Interviewer: The target is flagellar assembly factor FliW from Chromatiaceae: MADEERIAAEAPEELTFPNGIPGFEDHTQYRLTYSDIEAGRVYRLQSCTSPDAIFTLVEPTLYSLNYELQLTDEEEALLQAEHPEQILVLLIVWKPETPSPDNPGLHANITGPILINAEKGLGLQKVIDNPKLALNISA

The starting nanobody, numbered sequentially like the target, is: QLQLVESGGGLVQAGGSLRLSCTASGSTVTMGWFRQGPGKEREFVAYIFTSDGAAYYADSVKGRFTISRDNAKNTLYLQMNSLKSEDTAVYYCAALDEYDFFGYVWGKGTRVTVSS

Predicted complex (target, then binder):
Amino acid sequence: MADEERIAAEAPEELTFPNGIPGFEDHTQYRLTYSDIEAGRVYRLQSCTSPDAIFTLVEPTLYSLNYELQLTDEEEALLQAEHPEQILVLLIVWKPETPSPDNPGLHANITGPILINAEKGLGLQKVIDNPKLALNISA
Amino acid sequence: QLQLVESGGGLVQAGGSLRLSCTASGSTVTMGWFRQGPGKEREFVAYIFTSDGAAYYADSVKGRFTISRDNAKNTLYLQMNSLKSEDTAVYYCAALDEYDFFGYVWGKGTRVTVSS
């Protein structure tokens, strides 16, 4: 079903983030790769010009989260978005240096999802100021 | 756990050449070289994507250094030509493990000293 595309298109996809990512604005060229593990698919977004700028990303459904996309006109233009299904929504995750008792594993940036139009090779980080816009919990 | 073993460091005269090697014990997404000179912060030198061999270089080494990989031996190379005293550093092999998603795995480093 979907497995034949991965064999033919396993080369890392190069993406342009026209405005960069907040905190990393001078990095606009990235490569996106992924690996499938038991828990699901994990992505890496790595700067082409400085490998120290690297982000680990997962789909929100790994955490039973669903995002409804409400893009501004500017965001639609930046992503060249024509249809909602073109947009891949990913969350930045990381291991904290000092794990807390309340969240001993991975942390996720749920208010700053990474949005990618893979067909156009474009991405941005959307900062969500109003949490009522972002989350559906299916379980 | 992914392990990296470097070799090939040494003393070389300015203008000379040296080749570093790094063997990985497992699957990688990227492999590369970083270096740390005396009194300096660690800096990027070059890296390569395992899947397609796309290579990227720091500006300070473009045209002088070539990164390459032998897939059958799981071994990364750095060919360093036209060496300068500023290239004196401990060179570290680094890799992104295919299945450990949180940061680079680092080798212990190999020292390169460029004398005039």

Designer: Every structure and change in binding described here is computed, not measured.

Interviewer: True or false: the binder substitutions D52→V + Y56→L strengthen predicted binding.

Designer: False; predicted binding gets far weaker. Originally, binder D52 forms a salt bridge with target R31, while binder Y56 hydrogen-bonds to target E14 and rests against R31 and C48. The variant has no reliable pose, but nonpolar replacements could make neither polar interaction. The starting design remains the current lead.

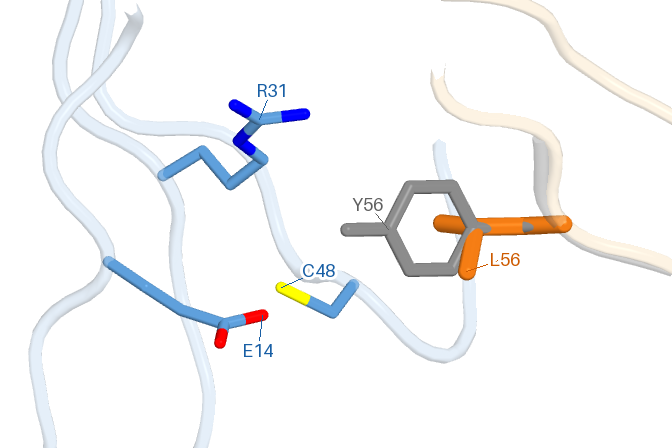
Y56→L is overlaid on the earlier pose, with the old side chain gray, the new one orange, and target E14, R31 and C48 blue. In every panel, a dashed line is a polar contact in that particular model; the text counts only contacts that most of the models share.

Interviewer: Tell me plainly whether D52→R + F101→S helps or harms modelled binding.

Designer: It harms it greatly, leaving the binder's placement uncertain. Arginine would face the like charge of target R31, and serine is too small to cover target S35, I37, V42 and R44 as binder F101 does. Either could be responsible.

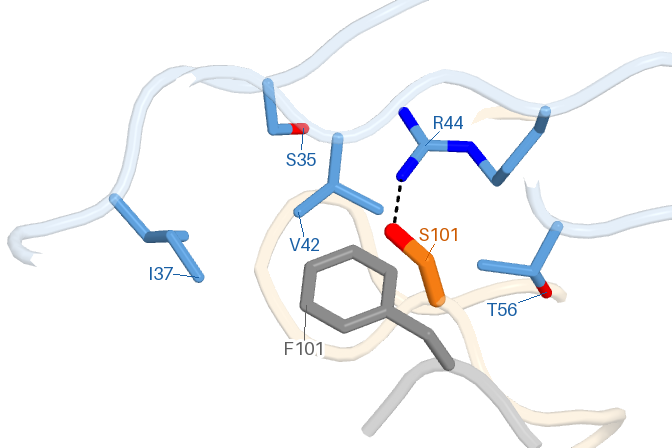
F101→S is shown with target S35, I37, V42, R44 and T56.

Interviewer: Should we consider F101→R + Y104→H a predicted downgrade?

Designer: Yes, a large one. No dependable complex emerges, so I can only infer why. Arginine brings charge to a partly hydrophobic patch beside target R44, and histidine may not reproduce binder Y104's hydrogen bond to target Q46 or its contact with P51.

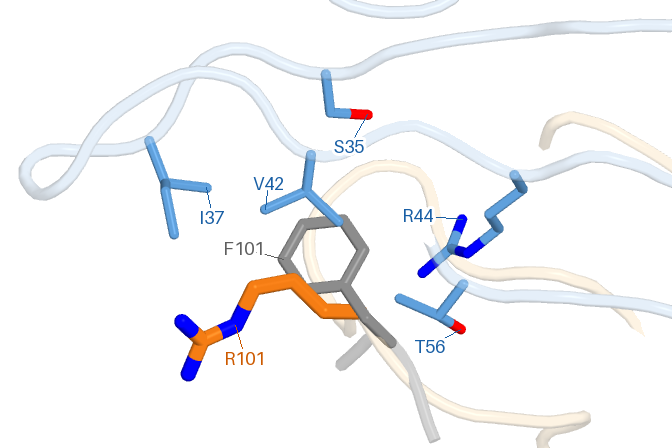
F101→R appears beside target I37, V42, R44 and T56.

Interviewer: Should I prioritize F49→N + F102→Y when choosing binders to make?

Designer: No; expected binding falls sharply, and the pose is unresolved. Binder F49 lies against target R31 and T33, and binder F102 nestles among target T56, V93, W94, K95 and L106. Asparagine gives up an aromatic surface, while tyrosine adds a hydroxyl that may be costly to bury.

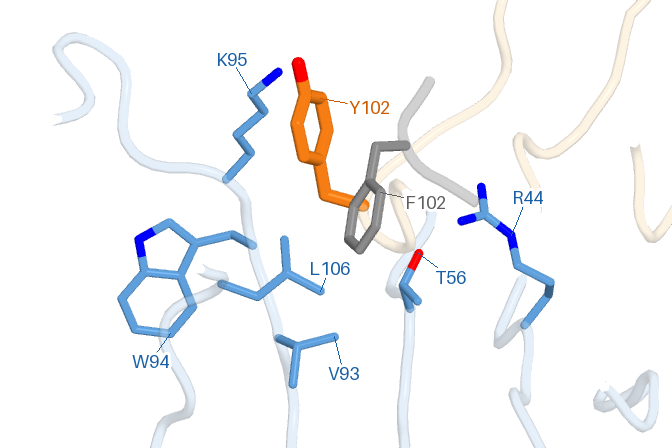
F102→Y is shown among target T56, V93, W94, K95 and L106.

Interviewer: Does Y99→N + F101→I give better affinity than the current lead?

Designer: Yes, better predicted affinity, so this becomes the current lead. Binder Y99 touched target I37, whereas N99 has no stable partner. I101 covers less than phenylalanine, contacting target V42 and T56 and keeping the backbone hydrogen bond to T56. Binder E98 loses its backbone bond to target S35, but binder T30 gains a hydrogen bond to target Q46, and binder F34 meets target D52. Smaller side chains may let the nanobody settle differently, though neither substitution is tested alone.

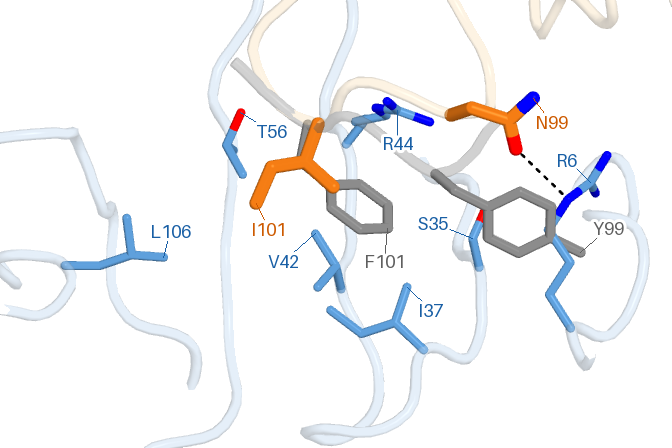
Y99→N + F101→I is shown with target S35, I37, V42, R44 and T56.

Interviewer: True or false: Y47→L + S51→I strengthens binding.

Designer: False; computed binding is much weaker, with no trustworthy pose. Binder Y47 hydrogen-bonds to the backbone of target S47 and leans on C48 and P51; leucine's side chain cannot make that bond. Binder S51 only grazes target A9, E10 and A11, so isoleucine's role is unclear.

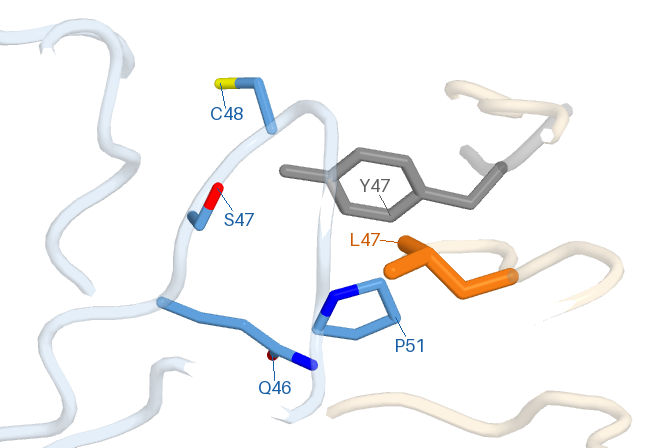
Y47→L appears with target Q46, S47, C48 and P51.

Interviewer: Does S27→R + D52→N help or harm?

Designer: It badly harms predicted binding. Binder S27 has no consistent target contact, while binder D52 touches target A11 and pairs with R31. Asparagine is similar in size but neutral, so the lost charge is a plausible cause. Without a credible pose, I cannot exclude the new arginine.

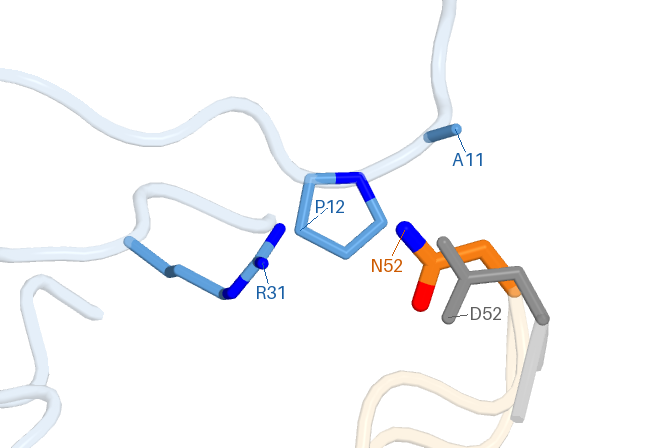
Binder D52→N is shown near target A11, P12 and R31.

Interviewer: Is Y47→V + I101→W a downgrade from the current lead?

Designer: Yes, a steep predicted downgrade. V47 keeps target P51 but loses C48 and the bond to S47. W101 spreads across target T33 to S35 and V42 to R44, while binder Y104 trades contact with target D52 for a hydrogen bond to Q46. Tryptophan's broader reach does not rescue this pair.

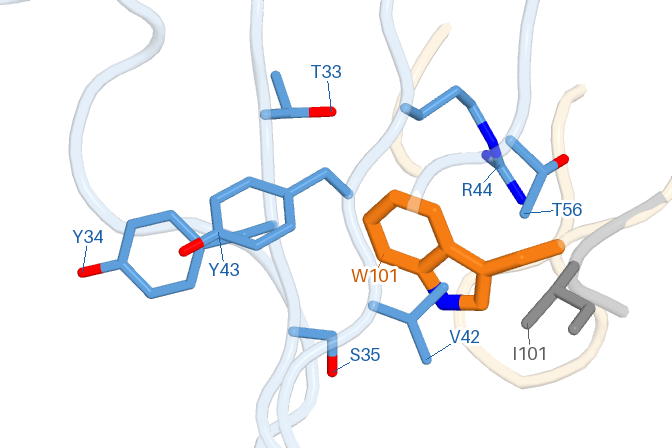
I101→W is drawn with target T33, Y34, S35, V42, Y43, R44 and T56.

Interviewer: Should I prioritize Y56→K + F102→L?

Designer: No; modelled binding drops heavily, and no convincing pose remains. In the current lead, Y56 hydrogen-bonds to target E14 and R31. Lysine might suit the former's charge but would repel the latter. Leucine may also underfill binder F102's site around target V93 and W94.

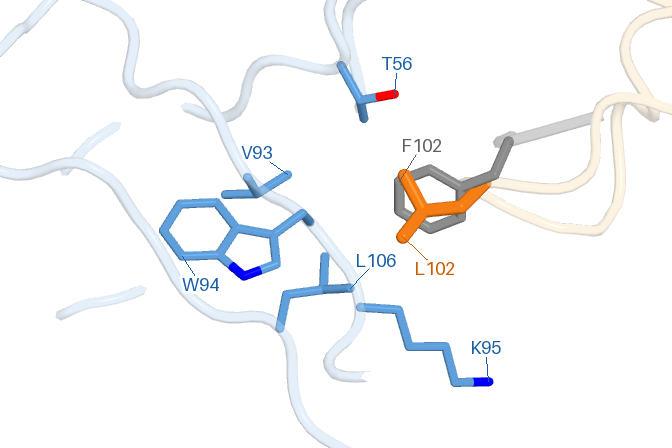
F102→L appears among target T56, V93, W94, K95 and L106.

Interviewer: Does S51→T + E98→D give better affinity?

Designer: No, poorer predicted affinity. T51 loses serine's faint contacts. D98 hydrogen-bonds to target S35, which glutamate only brushed, but binder T30 leaves target Q46 and binder L96 leaves target R44. The local gain seems to cost a better fit elsewhere.

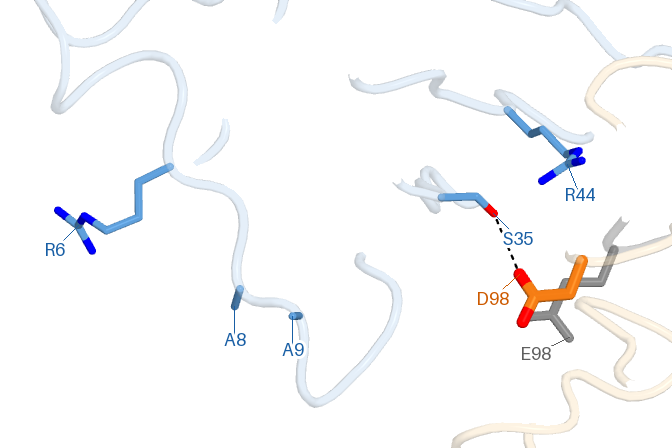
E98→D is shown with target R6, A8, A9, S35 and R44.

Interviewer: True or false: F49→W + A54→R strengthens binding.

Designer: True, predicted binding improves, and both substitutions join the current lead. W49 keeps phenylalanine's contacts with target R31 and T33 and extends to P12 and Q46. Where binder A54 hardly reached target R31, R54 lies against it and forms a salt bridge with target E14. The larger ring and the complementary charge could each contribute.

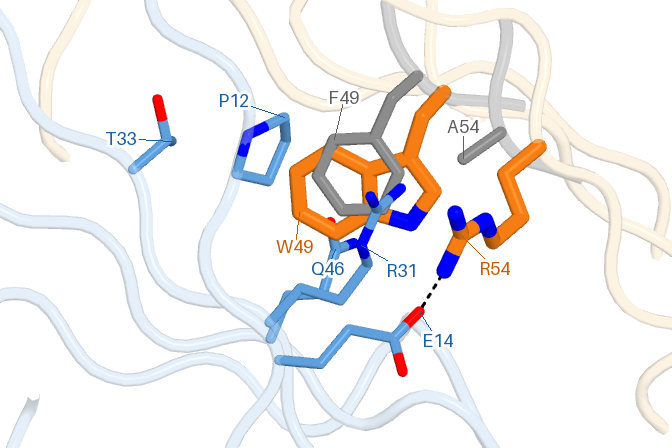
F49→W + A54→R is drawn with target P12, E14, R31, T33 and Q46.

Interviewer: Tell me plainly whether R54→A + I101→F helps or harms.

Designer: It harms computed binding severely. Alanine gives up the salt bridge to target E14. Phenylalanine regains target S35 and I37 but loses the backbone bond that I101 now makes to target R44. Binder T30 and F34 also lose target Q46 and D52, respectively, suggesting a shifted fit.

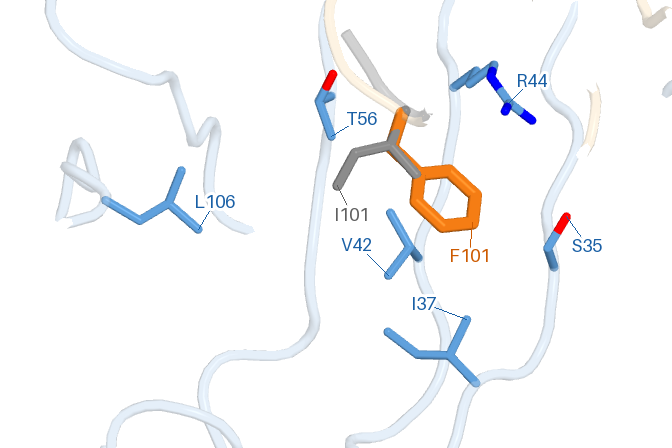
I101→F appears beside target S35, I37, V42, R44 and T56.

Interviewer: Would you call F102→L + Y104→W a downgrade?

Designer: Yes, a major one in the predictions. Of phenylalanine's partners, L102 retains only target K95, consistent with an underfilled site. Binder Y104 rested on target D52 and I54; W104 instead contacts target P51 and hydrogen-bonds to its backbone. Binder L96 and I101 also lose their hold on target R44.

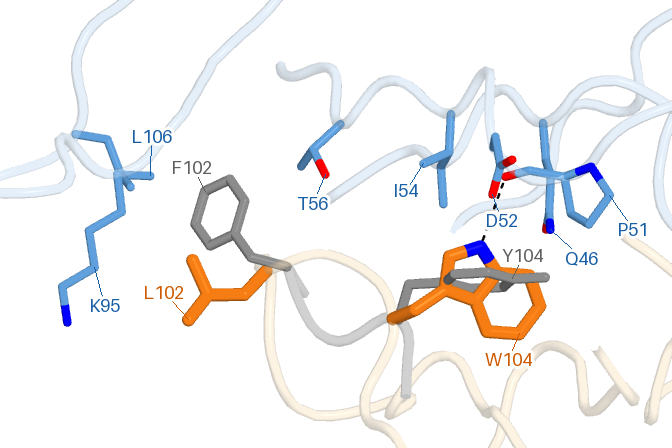
F102→L + Y104→W is shown with target P51, D52, I54, T56, K95 and L106.

Interviewer: Is F102→G + G103→A worth prioritizing?

Designer: No; expected binding is far weaker, and the binder cannot be placed reliably. Glycine removes the whole side chain that meets target V93, W94 and L106. Binder G103 only skims target R44, but alanine could restrict the loop's backbone shape.

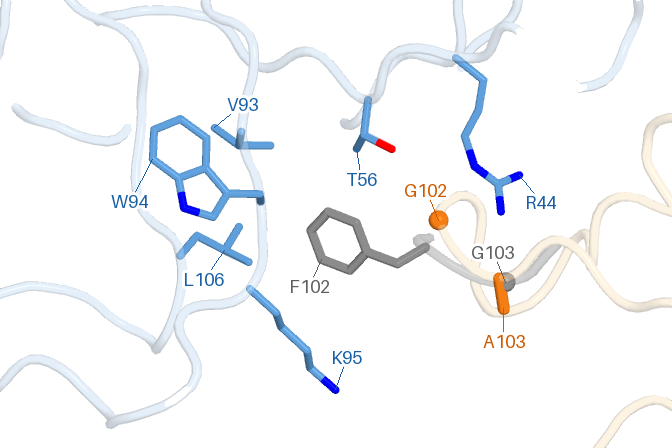
F102→G + G103→A is overlaid on the earlier pose beside target R44, T56, V93, W94, K95 and L106.

Interviewer: Does D100→S + I101→Y improve on the current lead's affinity?

Designer: No, predicted affinity is much poorer. S100 preserves aspartate's backbone bond to target R44, but Y101 loses its own while reaching target S35 and I37. Binder T30 and F34 again lose target Q46 and D52, and the binder's own D52 approaches the like charge of target E14. The bulky ring may displace the binder, although serine could contribute.

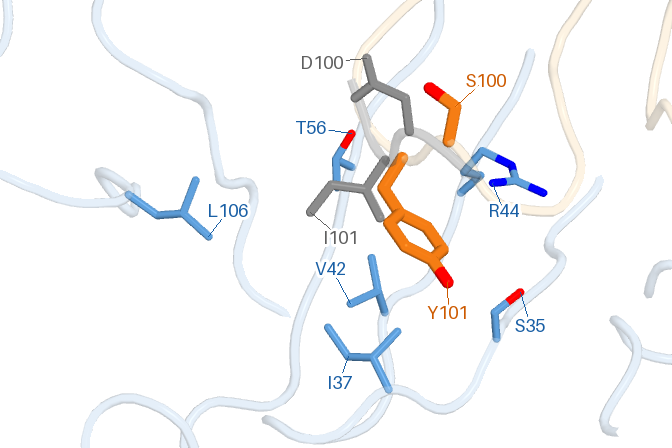
D100→S + I101→Y is drawn with target S35, I37, V42, R44 and T56.

Interviewer: True or false: W49→F + I101→F strengthens binding.

Designer: False; modelled binding weakens greatly. F49 no longer reaches target P12 or Q46, and F101 loses the backbone bond to target R44. Binder Y104 gains bonds to target Q46 and P51, but these apparently fail to compensate, with binder T30 and L96 also losing contacts.

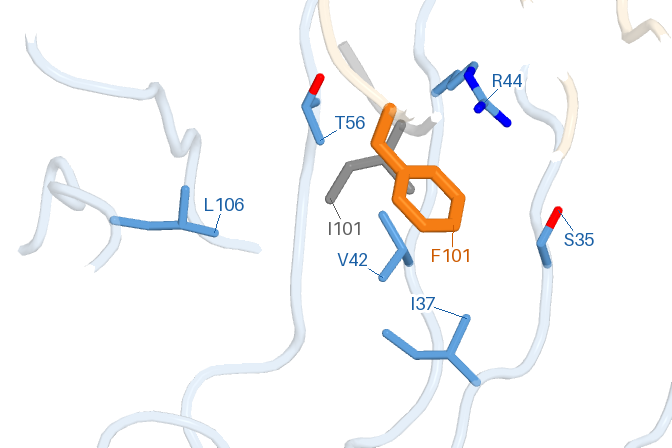
I101→F is shown near target S35, I37, V42, R44, T56 and L106.

Interviewer: Does W49→F + Y104→T help or harm?

Designer: It does great harm to predicted binding. F49 again gives up target P12 and Q46, and the short T104 keeps neither of tyrosine's contacts with target D52 and I54. Binder T30 also leaves target Q46, and binder L96 leaves target R44. Either size reduction could loosen the fit.

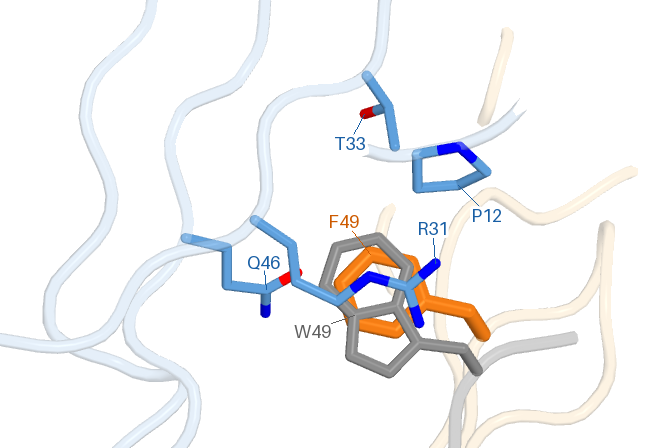
W49→F appears with target P12, R31, T33 and Q46.

Interviewer: Which design comes out best across these steps?

Designer: The one carrying F49→W + A54→R + Y99→N + F101→I. It is predicted to bind far better than the start, with moderate confidence in its interface: QLQLVESGGGLVQAGGSLRLSCTASGSTVTMGWFRQGPGKEREFVAYIWTSDGRAYYADSVKGRFTISRDNAKNTLYLQMNSLKSEDTAVYYCAALDENDIFGYVWGKGTRVTVSS

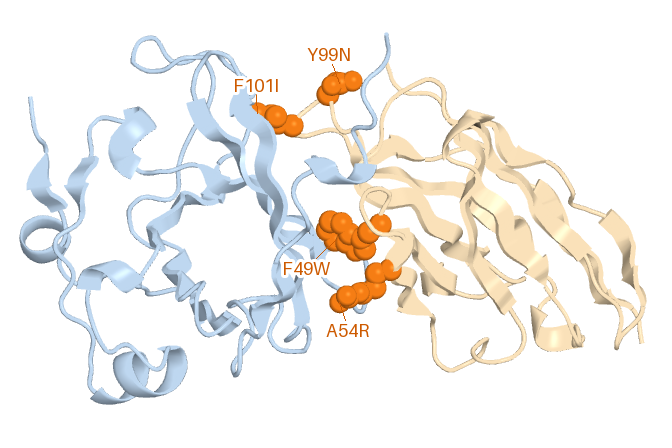
The final complex shows the target in pale blue and the binder in pale orange, with substituted side chains as orange spheres.

Interviewer: What does this target want from a binder?

Designer: The predictions favor surrounding target R31 with aromatic W49 and Y56 and acidic D52 from the binder, plus a basic R54 to pair with target E14. They favor binder Y47 against target S47, C48 and P51, and binder Y104 against target D52 and I54.

In the binder's long loop, they favor a compact, branched I101 on target V42 and T56, beside F102 filling the site by target V93, W94 and L106. Backbone bonds from binder D97, D100 and I101 hold target R44.

They disfavor aromatic rings at binder position 101, smaller residues at 47, 49 or 102, removing the acid at 52, and shifts that separate binder T30 from target Q46. Because every step changes two residues, each single-position preference remains an inference.